The target is 2-aminomuconate deaminase from Leotiomyceta fungi, possibly a single domain of it. The site spans helices and neighbouring loops, and the binder is an antibody Fv.

Target sequence: MSLNGTAYVAQPDAPEPLFHYPQARLAPETPHRVLYVSGIACNRPDGTWPGVSENKNGILSLDIREQTAAALDNIDTIIKSATGGKASVKNLIEATVYIVDMGRDYVGMNEAWNEVFPTRAVAPARATIGVKQLPDPRMIVEIKGSAVVQL

Starting design: VH: QVQLVQSGAEVKKPGASVKVSCKASGYTSAYQIISWVRQAPGQGIEWMGWILPVFDYANYAQKVQGRVTMTTDRSTSTAYMDLRSLRSDDTAVYYCARGPYGDGDSPTSSYYMAVWGQGTTVTVSS VL: DVVMTQSPLSLPVTLGQPASISCRSSQSLTSIFGTQYLNWFQQRPGQSPRRLIYKASNRDSGVPDRFSGSGSGTDFTLKISRVEAEDVGFYYCMQDRYDPFTFGGGTKVEIK

The predicted pose of the binder on its target:
Amino acid sequence: MSLNGTAYVAQPDAPEPLFHYPQARLAPETPHRVLYVSGIACNRPDGTWPGVSENKNGILSLDIREQTAAALDNIDTIIKSATGGKASVKNLIEATVYIVDMGRDYVGMNEAWNEVFPTRAVAPARATIGVKQLPDPRMIVEIKGSAVVQL
Amino acid sequence: QVQLVQSGAEVKKPGASVKVSCKASGYTSAYQIISWVRQAPGQGIEWMGWILPVFDYANYAQKVQGRVTMTTDRSTSTAYMDLRSLRSDDTAVYYCARGPYGDGDSPTSSYYMAVWGQGTTVTVSS
Amino acid sequence: DVVMTQSPLSLPVTLGQPASISCRSSQSLTSIFGTQYLNWFQQRPGQSPRRLIYKASNRDSGVPDRFSGSGSGTDFTLKISRVEAEDVGFYYCMQDRYDPFTFGGGTKVEIK
């Protein structure tokens, strides 16, 4: 039984897909609270921007794998801090991933996502949405979601 | 079981173009990345880029940017790599490669280069 | 670009003996969550490359268990516990953490 409730997978006997998410998740039947997490990008409280670098000509290089991993790591830190360590990013039950360039970055985002959620059975229910821009031009991915915290 | 079958060997003059095909058999998905690499005679392997069919998006290595076009035809499960303005240092074996999918056993953790085509020799001689 | 350096360039081995190939990257290949974006390929004489190892230590389906990968950060190793005649050929490491993906220069394994 997963920390984030029970996955519904429409074809449970099908091979594990390239993109780890179930069709739905039921919340735990045990007493729990829901923690709503704001949209989180790669930038850290210490002012660093994992997945953002600049070449000699001032041209930005934006790395989707590093930005997705950093966003999920930032979410993990937020959940741990907000729950006194009782929950983590593994407690996400649903999430929406906002991507600036779907064609360029969809696969790299999923590579980083799959590191945190190694099967569809443990992954949050998920949508992935292409957007024109995020609230900083250095951001190419932002993740918003909700976690379940068992009492 | 997936096989990637590439088009036959080509001999070209400098300045010409070559288009290599890569046809997949077995299960395919528009979400599977198809990578292209090349290997010059007696040398190592150089990544040229990949294409993601569902979004018709190609990611090219800078060294070949501007001379290469990668496309797919989803109705025939075929990928193409078109290299223009050929030079003698483009002489190589060109490979397509694809990540695993639908193997049924464990979570896929790699999107790149698990299954390879047989190679297409392109010779550029003046 | 991430530079991938293999050693040795040539590795003569007695049949049945172990072989070890080193790969060093110019940048760390470790993700925030500890995943190593390093792959190993085998190319037998006259054949296409074949992936042996992904994510530094995971064998692909059908790869014999005499092949193992290890390492982290910038330093990685492919080991063949007991070399067989069919293991002759070139071995390449490749990183897929950063664009462009880059390969090592290769290591030739041959029976002496």

Structures and binding changes alike are computed, and none is measured in the lab. Binder residues carry H: for the heavy chain or L: for the light, numbered sequentially rather than by an antibody scheme. Unprefixed residues are the target's.

Round 1 tries L:F33L + L:D99K. L:Phe33, in CDR-L1, rests against Ala69, Leu72, Asp73 and Val116, while L:Asp99 grazes Arg65. Grafting these swaps onto the starting design leaves its predicted grip about the same, and neither is kept. Leucine retains only Ala69 and Val116, suggesting that the ring's wider reach is dispensable. The lysine merely brushes Arg104.

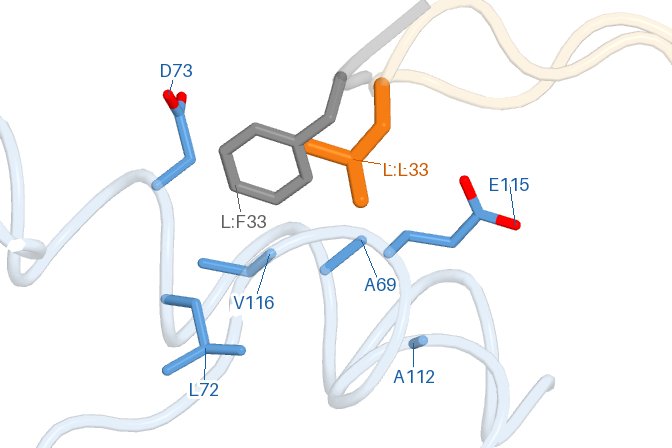
L:F33L near Ala69, Leu72, Asp73 and Val116, with the old side chain gray, the new one orange and target residues blue. Dashes in these pictures mark polar contacts in a single prediction; only those that persist from model to model count as bonds in the text.

Round 2 tries L:I32S + L:F33Y. L:Ile32 lies against Ala69, Ala70 and Asp73, beside L:Phe33. The variant is predicted to associate more readily and becomes the best design so far. L:Ser32 hydrogen-bonds to Glu66 through both side chain and backbone, and L:Tyr33 settles against Arg65, Glu66 and Ala69. A small donor plausibly suits the carboxylate, though the swaps cannot be separated. L:Lys55 gains a salt bridge to Glu115, but it also does so in round 1, without net benefit.

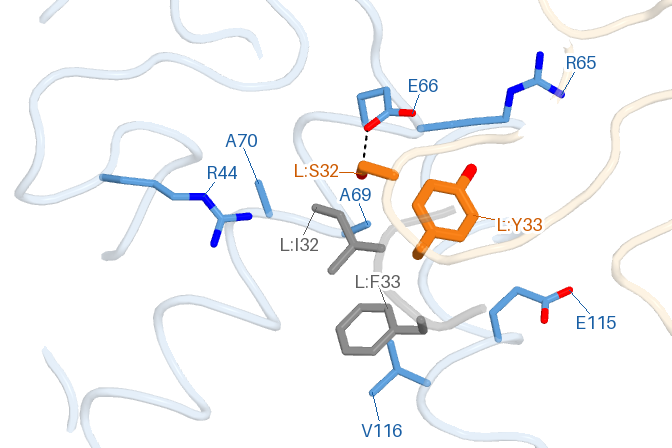
L:I32S + L:F33Y near Arg65, Glu66 and Ala69.

Round 3 tries H:Y31M + H:I33L + H:Y57R + L:D96E. H:Tyr31 touches Phe19 and Tyr106, H:Ile33 touches Val107, H:Tyr57 covers Gly103 and Arg104, and the L:Asp96 backbone bonds to Arg65. Carrying these swaps, the binder is greatly impaired in predicted binding. No reliable pose emerges, so repulsion between the new arginine and Arg104 is only a guess.

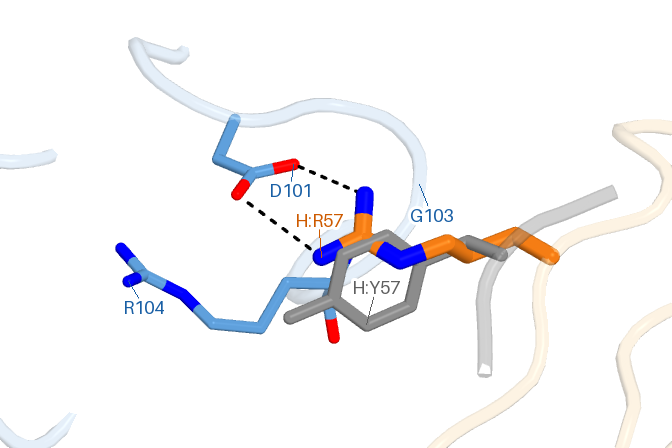
H:Y57R near Asp101, Gly103 and Arg104.

Round 4 tries H:G104P at a CDR-H3 glycine with no stable target contact. Predicted binding moves in neither direction, and the swap is set aside. Proline makes no lasting contact either, and the loop apparently tolerates its stiffer backbone.

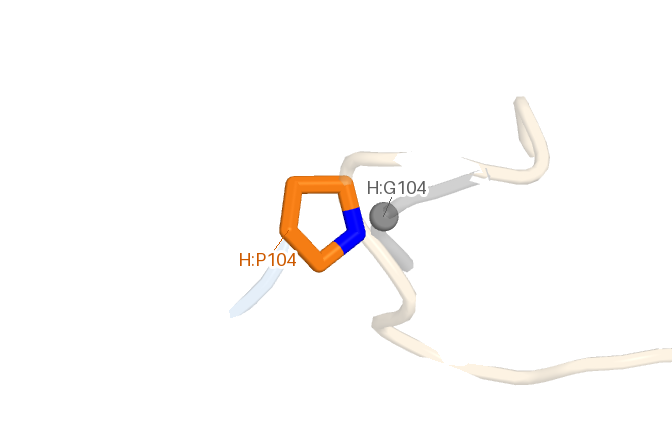
H:G104P, with no target residue near enough to draw.

Round 5 tries H:I33V + H:D103L + L:S32H + L:R97S. The old residues touch Val107, touch Pro15, hydrogen-bond to Glu66 and form a salt bridge with Glu66, respectively. Together the swaps loosen the predicted grip and are dropped. Valine keeps Val107, leucine meets Pro17, and histidine turns to Ala69 and Asp73. Glu66 loses both partners and Glu115 its salt bridge, which may explain the decline.

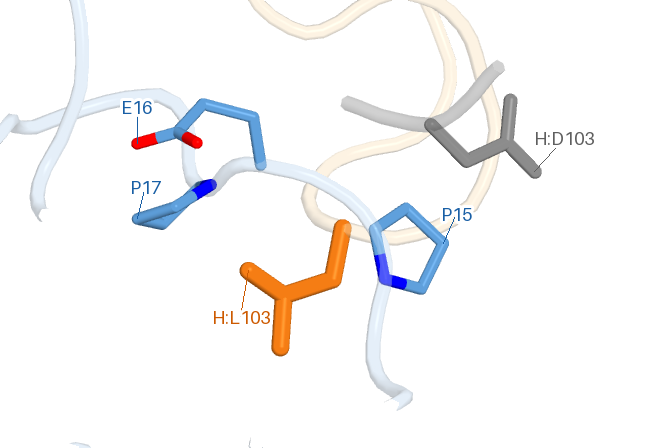
H:D103L near Pro15, Glu16 and Pro17, with the old binder overlaid on the new pose.

Round 6 tries L:S32N alone, replacing the serine that holds Glu66. The variant is expected to associate less readily than the best design so far. Asparagine still hydrogen-bonds to Glu66, but the backbone bond disappears. Serine's small size probably lets the loop approach closely enough for both.

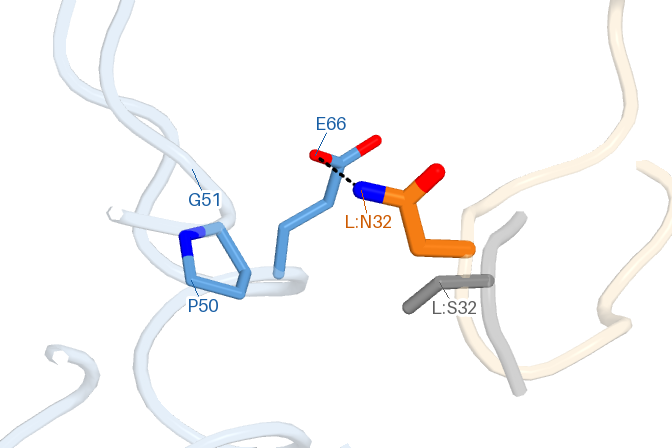
L:S32N near Pro50, Gly51 and Glu66.

Round 7 tries L:S31L, where serine only skims Glu66. With leucine, the binder is improved in predicted binding, and the swap is carried forward. L:Leu31 nestles against Arg65 and Glu66, probably using the hydrocarbon stems of these charged residues. L:Tyr33 shifts from that pair toward Ala112, L:Thr35 bonds to Glu115, and L:Arg97 adds a salt bridge to Asp63.

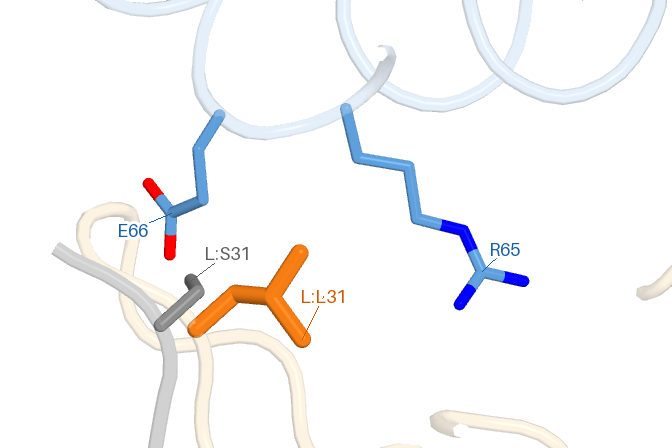
L:S31L beside Arg65 and Glu66.

Round 8 tries H:Y31E + H:P100I + H:G104P + H:S109T. H:Tyr31 lies on Phe19 and Tyr106, H:Pro100 grazes Leu18, and the other two have no consistent contact. Predicted binding moves upward, and all four join the best design so far. H:Glu31 keeps both aromatic neighbours and hydrogen-bonds to Tyr106, while H:Tyr112 gains bonds to Arg65 and Glu111. The three CDR-H3 replacements hardly reach the target, so any contribution probably comes through loop shape. No single swap can be credited.

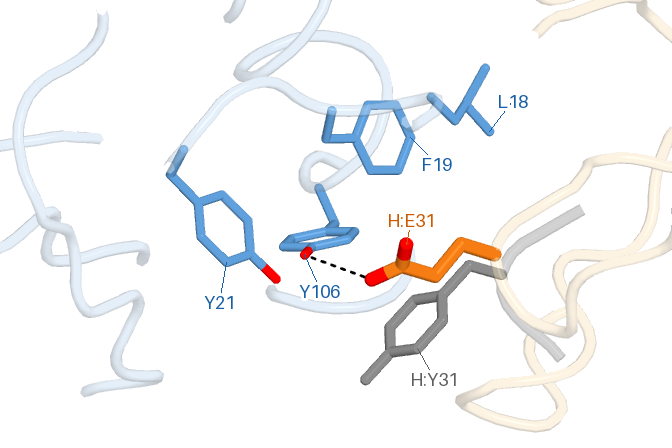
H:Y31E near Leu18, Phe19, Tyr21 and Tyr106.

Round 9 tries H:G102R + H:Y111L + L:L31W + L:Y37E. H:Gly102 brushes Pro15 and Glu16, while H:Tyr111 spans Leu18, Phe19, Val107 and Glu111 and bonds to Asn114. L:Leu31 covers Arg65 and Glu66, and L:Tyr37 touches Arg65 and bonds to Glu111. The set sharply loosens the predicted grip and is dropped. Arginine and tryptophan find new contacts, but H:Leu111 loses Val107 and Asn114, and L:Glu37 sits near Glu111. Lost anchoring and repulsion between like charges are both plausible causes.

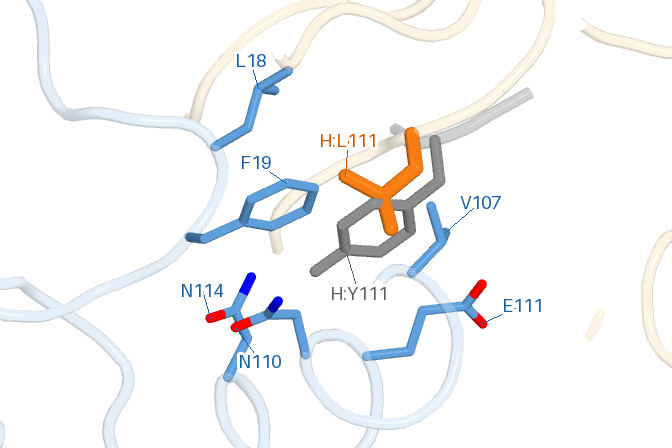
H:Y111L near Leu18, Phe19, Val107, Glu111 and Asn114.

Round 10 tries H:F55Y + H:G102E + H:Y111Q + L:L31R. H:Phe55 sits on Met102, Gly103 and Tyr106, and the other three start with the contacts just described. This variant is predicted to associate far less readily. H:Tyr55 preserves the ring's contacts, and H:Glu102 finds none. Glutamine gives up Glu111 and Asn114, L:Arg31 puts positive charge beside Arg65, and L:Ser32 releases Glu66. Any of these last three changes could contribute.

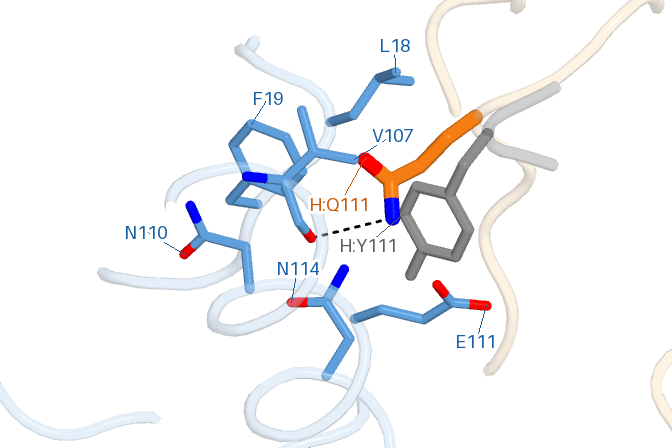
H:Y111Q near Leu18, Phe19, Val107 and Asn114.

Round 11 tries L:L31F, replacing the leucine on Arg65 and Glu66. Carrying it, the binder is impaired in predicted binding, so leucine stays. The ring additionally reaches Ala69 and Ala112, yet L:Ser32 loses its bonds to Glu66 and H:Tyr111 leaves Val107. The extra bulk seems to displace more useful contacts.

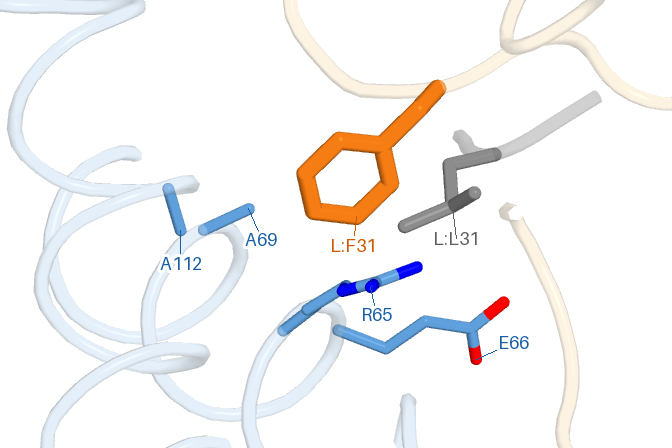
L:L31F near Arg65, Glu66, Ala69 and Ala112.

Round 12 tries H:L52P + L:L31F, pairing that swap with one at the CDR-H2 leucine that touches Val107. Predicted binding moves steeply downward. Proline scarcely reaches Val107, and H:Glu31 loses Phe19 and Tyr106. Since L:L31F alone costs less, proline probably adds damage, perhaps by reshaping its loop.

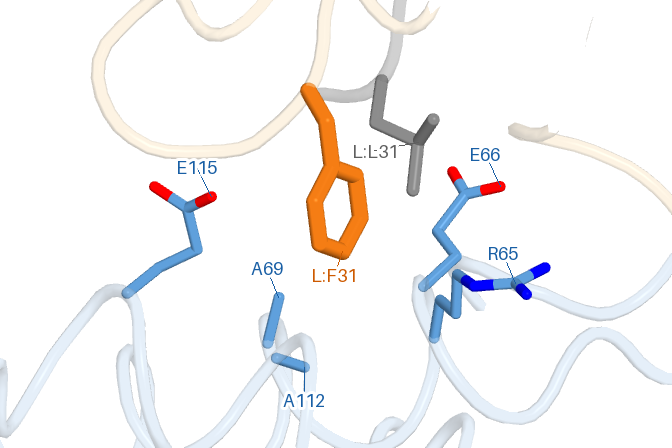
L:L31F near Arg65, Glu66, Ala69, Ala112 and Glu115.

Round 13 tries H:F55Y + L:L31N + L:S32D + L:R97K. H:Phe55 covers Met102, Gly103 and Tyr106. All three light-chain residues engage Glu66, with L:Arg97 also pairing with Asp63. The swaps greatly weaken the modelled grip. H:Tyr55 again holds its contacts, but L:Asn31 and L:Asp32 disengage, and lysine forms neither salt bridge. The likely trouble lies around Glu66, which would tend to repel an aspartate.

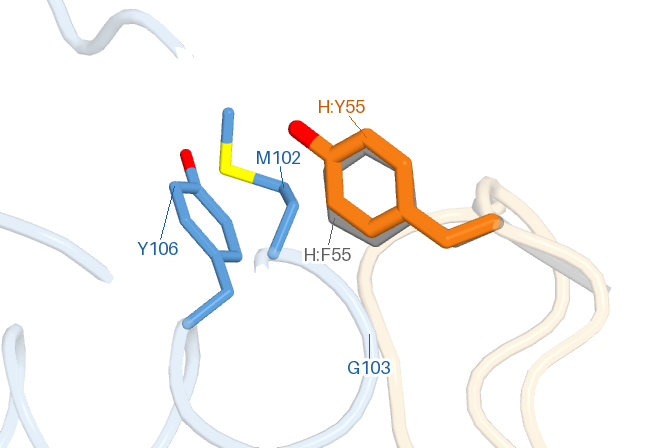
H:F55Y near Met102, Gly103 and Tyr106.

Round 14 tries H:E31Y + H:I34V. H:Glu31 touches Phe19 and bonds to Tyr106, whereas H:Ile34 has no regular target contact. The variant is expected to associate about as readily as the best design so far, which stays in place. Tyrosine touches both rings without the hydrogen bond, suggesting that this bond is not essential to the gain in round 8.

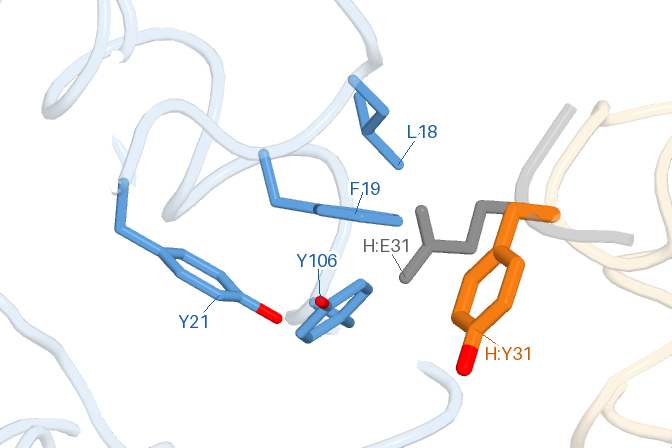
H:E31Y near Leu18, Phe19, Tyr21 and Tyr106.

Round 15 tries H:Y101E + L:S32N. H:Tyr101 lies along Pro17 and Leu18, and L:Ser32 holds Glu66. With this pair, the binder is severely impaired in predicted binding. Glutamate keeps only Leu18, and asparagine leaves Glu66 for Ala69. The loss exceeds that of L:S32N alone, albeit in an earlier design, hinting that a carboxylate suits this nonpolar patch poorly.

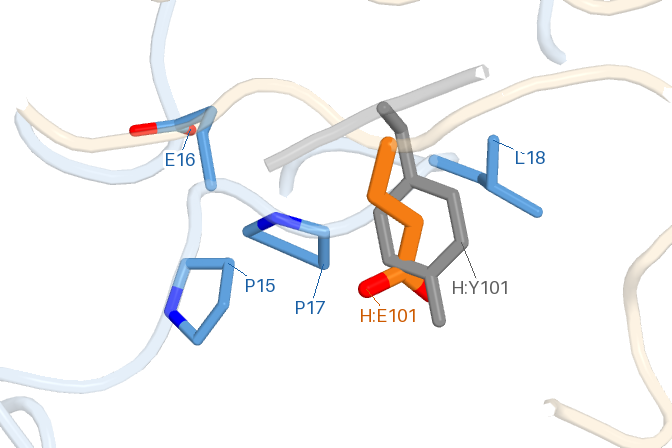
H:Y101E near Pro15, Glu16, Pro17 and Leu18.

Round 16 tries L:L31E, at the leucine resting on Arg65 and Glu66. Predicted binding falls steeply. Glutamate forms no salt bridge with Arg65 and just grazes Glu66, while L:Tyr33 and L:Thr35 let go of Glu115. Lost packing and repulsion from Glu66 probably unsettle the loop together.

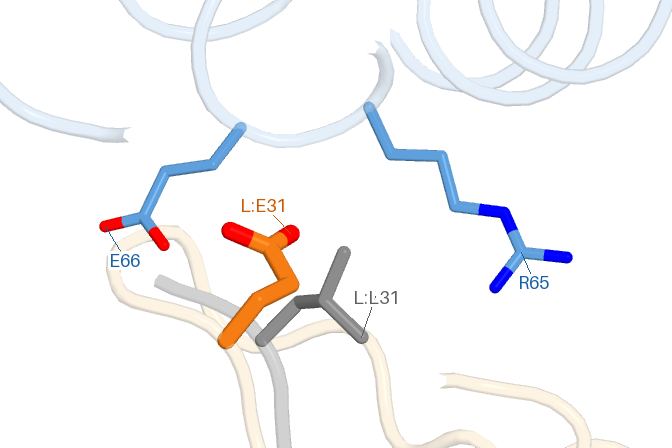
L:L31E beside Arg65 and Glu66.

The best design overall comes from round 8 and carries L:S31L + L:I32S + L:F33Y + H:Y31E + H:P100I + H:G104P + H:S109T. It is predicted to bind far better than the start, with a confidently modelled interface.

Final design: VH: QVQLVQSGAEVKKPGASVKVSCKASGYTSAEQIISWVRQAPGQGIEWMGWILPVFDYANYAQKVQGRVTMTTDRSTSTAYMDLRSLRSDDTAVYYCARGIYGDPDSPTTSYYMAVWGQGTTVTVSS VL: DVVMTQSPLSLPVTLGQPASISCRSSQSLTLSYGTQYLNWFQQRPGQSPRRLIYKASNRDSGVPDRFSGSGSGTDFTLKISRVEAEDVGFYYCMQDRYDPFTFGGGTKVEIK

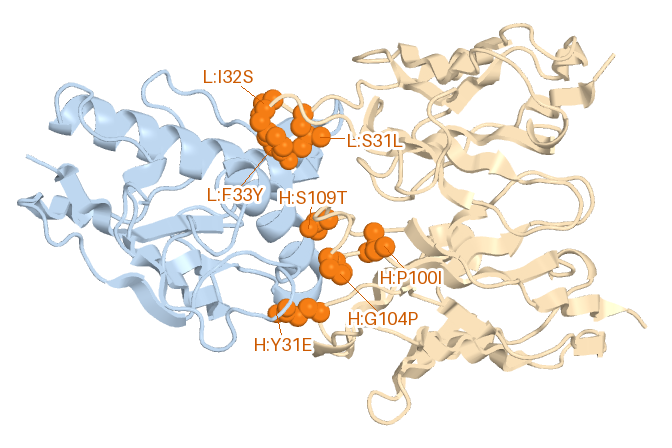
The final complex, with the target pale blue, the binder pale orange and side chains that differ from the start as orange spheres.

Against this target, the predictions favor a close fit around Arg65 and Glu66. That means a medium-sized aliphatic side chain at L:31, a small hydrogen-bond donor at L:32, and arginine at L:97 pairing with Asp63 and Glu66. Single swaps directly support leucine and serine at the first two. Nearby, L:Tyr33 covers Ala69 and Ala112, L:Tyr37 and H:Tyr112 bond to Glu111, and L:Thr35 and L:Lys55 meet Glu115.

On the heavy chain, the predictions favor keeping aromatic and aliphatic cover: H:Tyr111 across Leu18, Phe19 and Val107, H:Tyr101 on Pro17 and Leu18, H:Ile33 and H:Leu52 on Val107, and the rings at H:55 and H:57 around Gly103. This evidence is less direct, coming from combined swaps. H:31 accepts glutamate or tyrosine.

The predictions disfavor phenylalanine or glutamate at L:31 and asparagine at L:32. Less certainly, they also disfavor proline at H:52, smaller residues at H:111, and like charges beside Arg65, Glu66 or Glu111. Extra packing appears not to pay when it costs the hydrogen bonds to Glu66.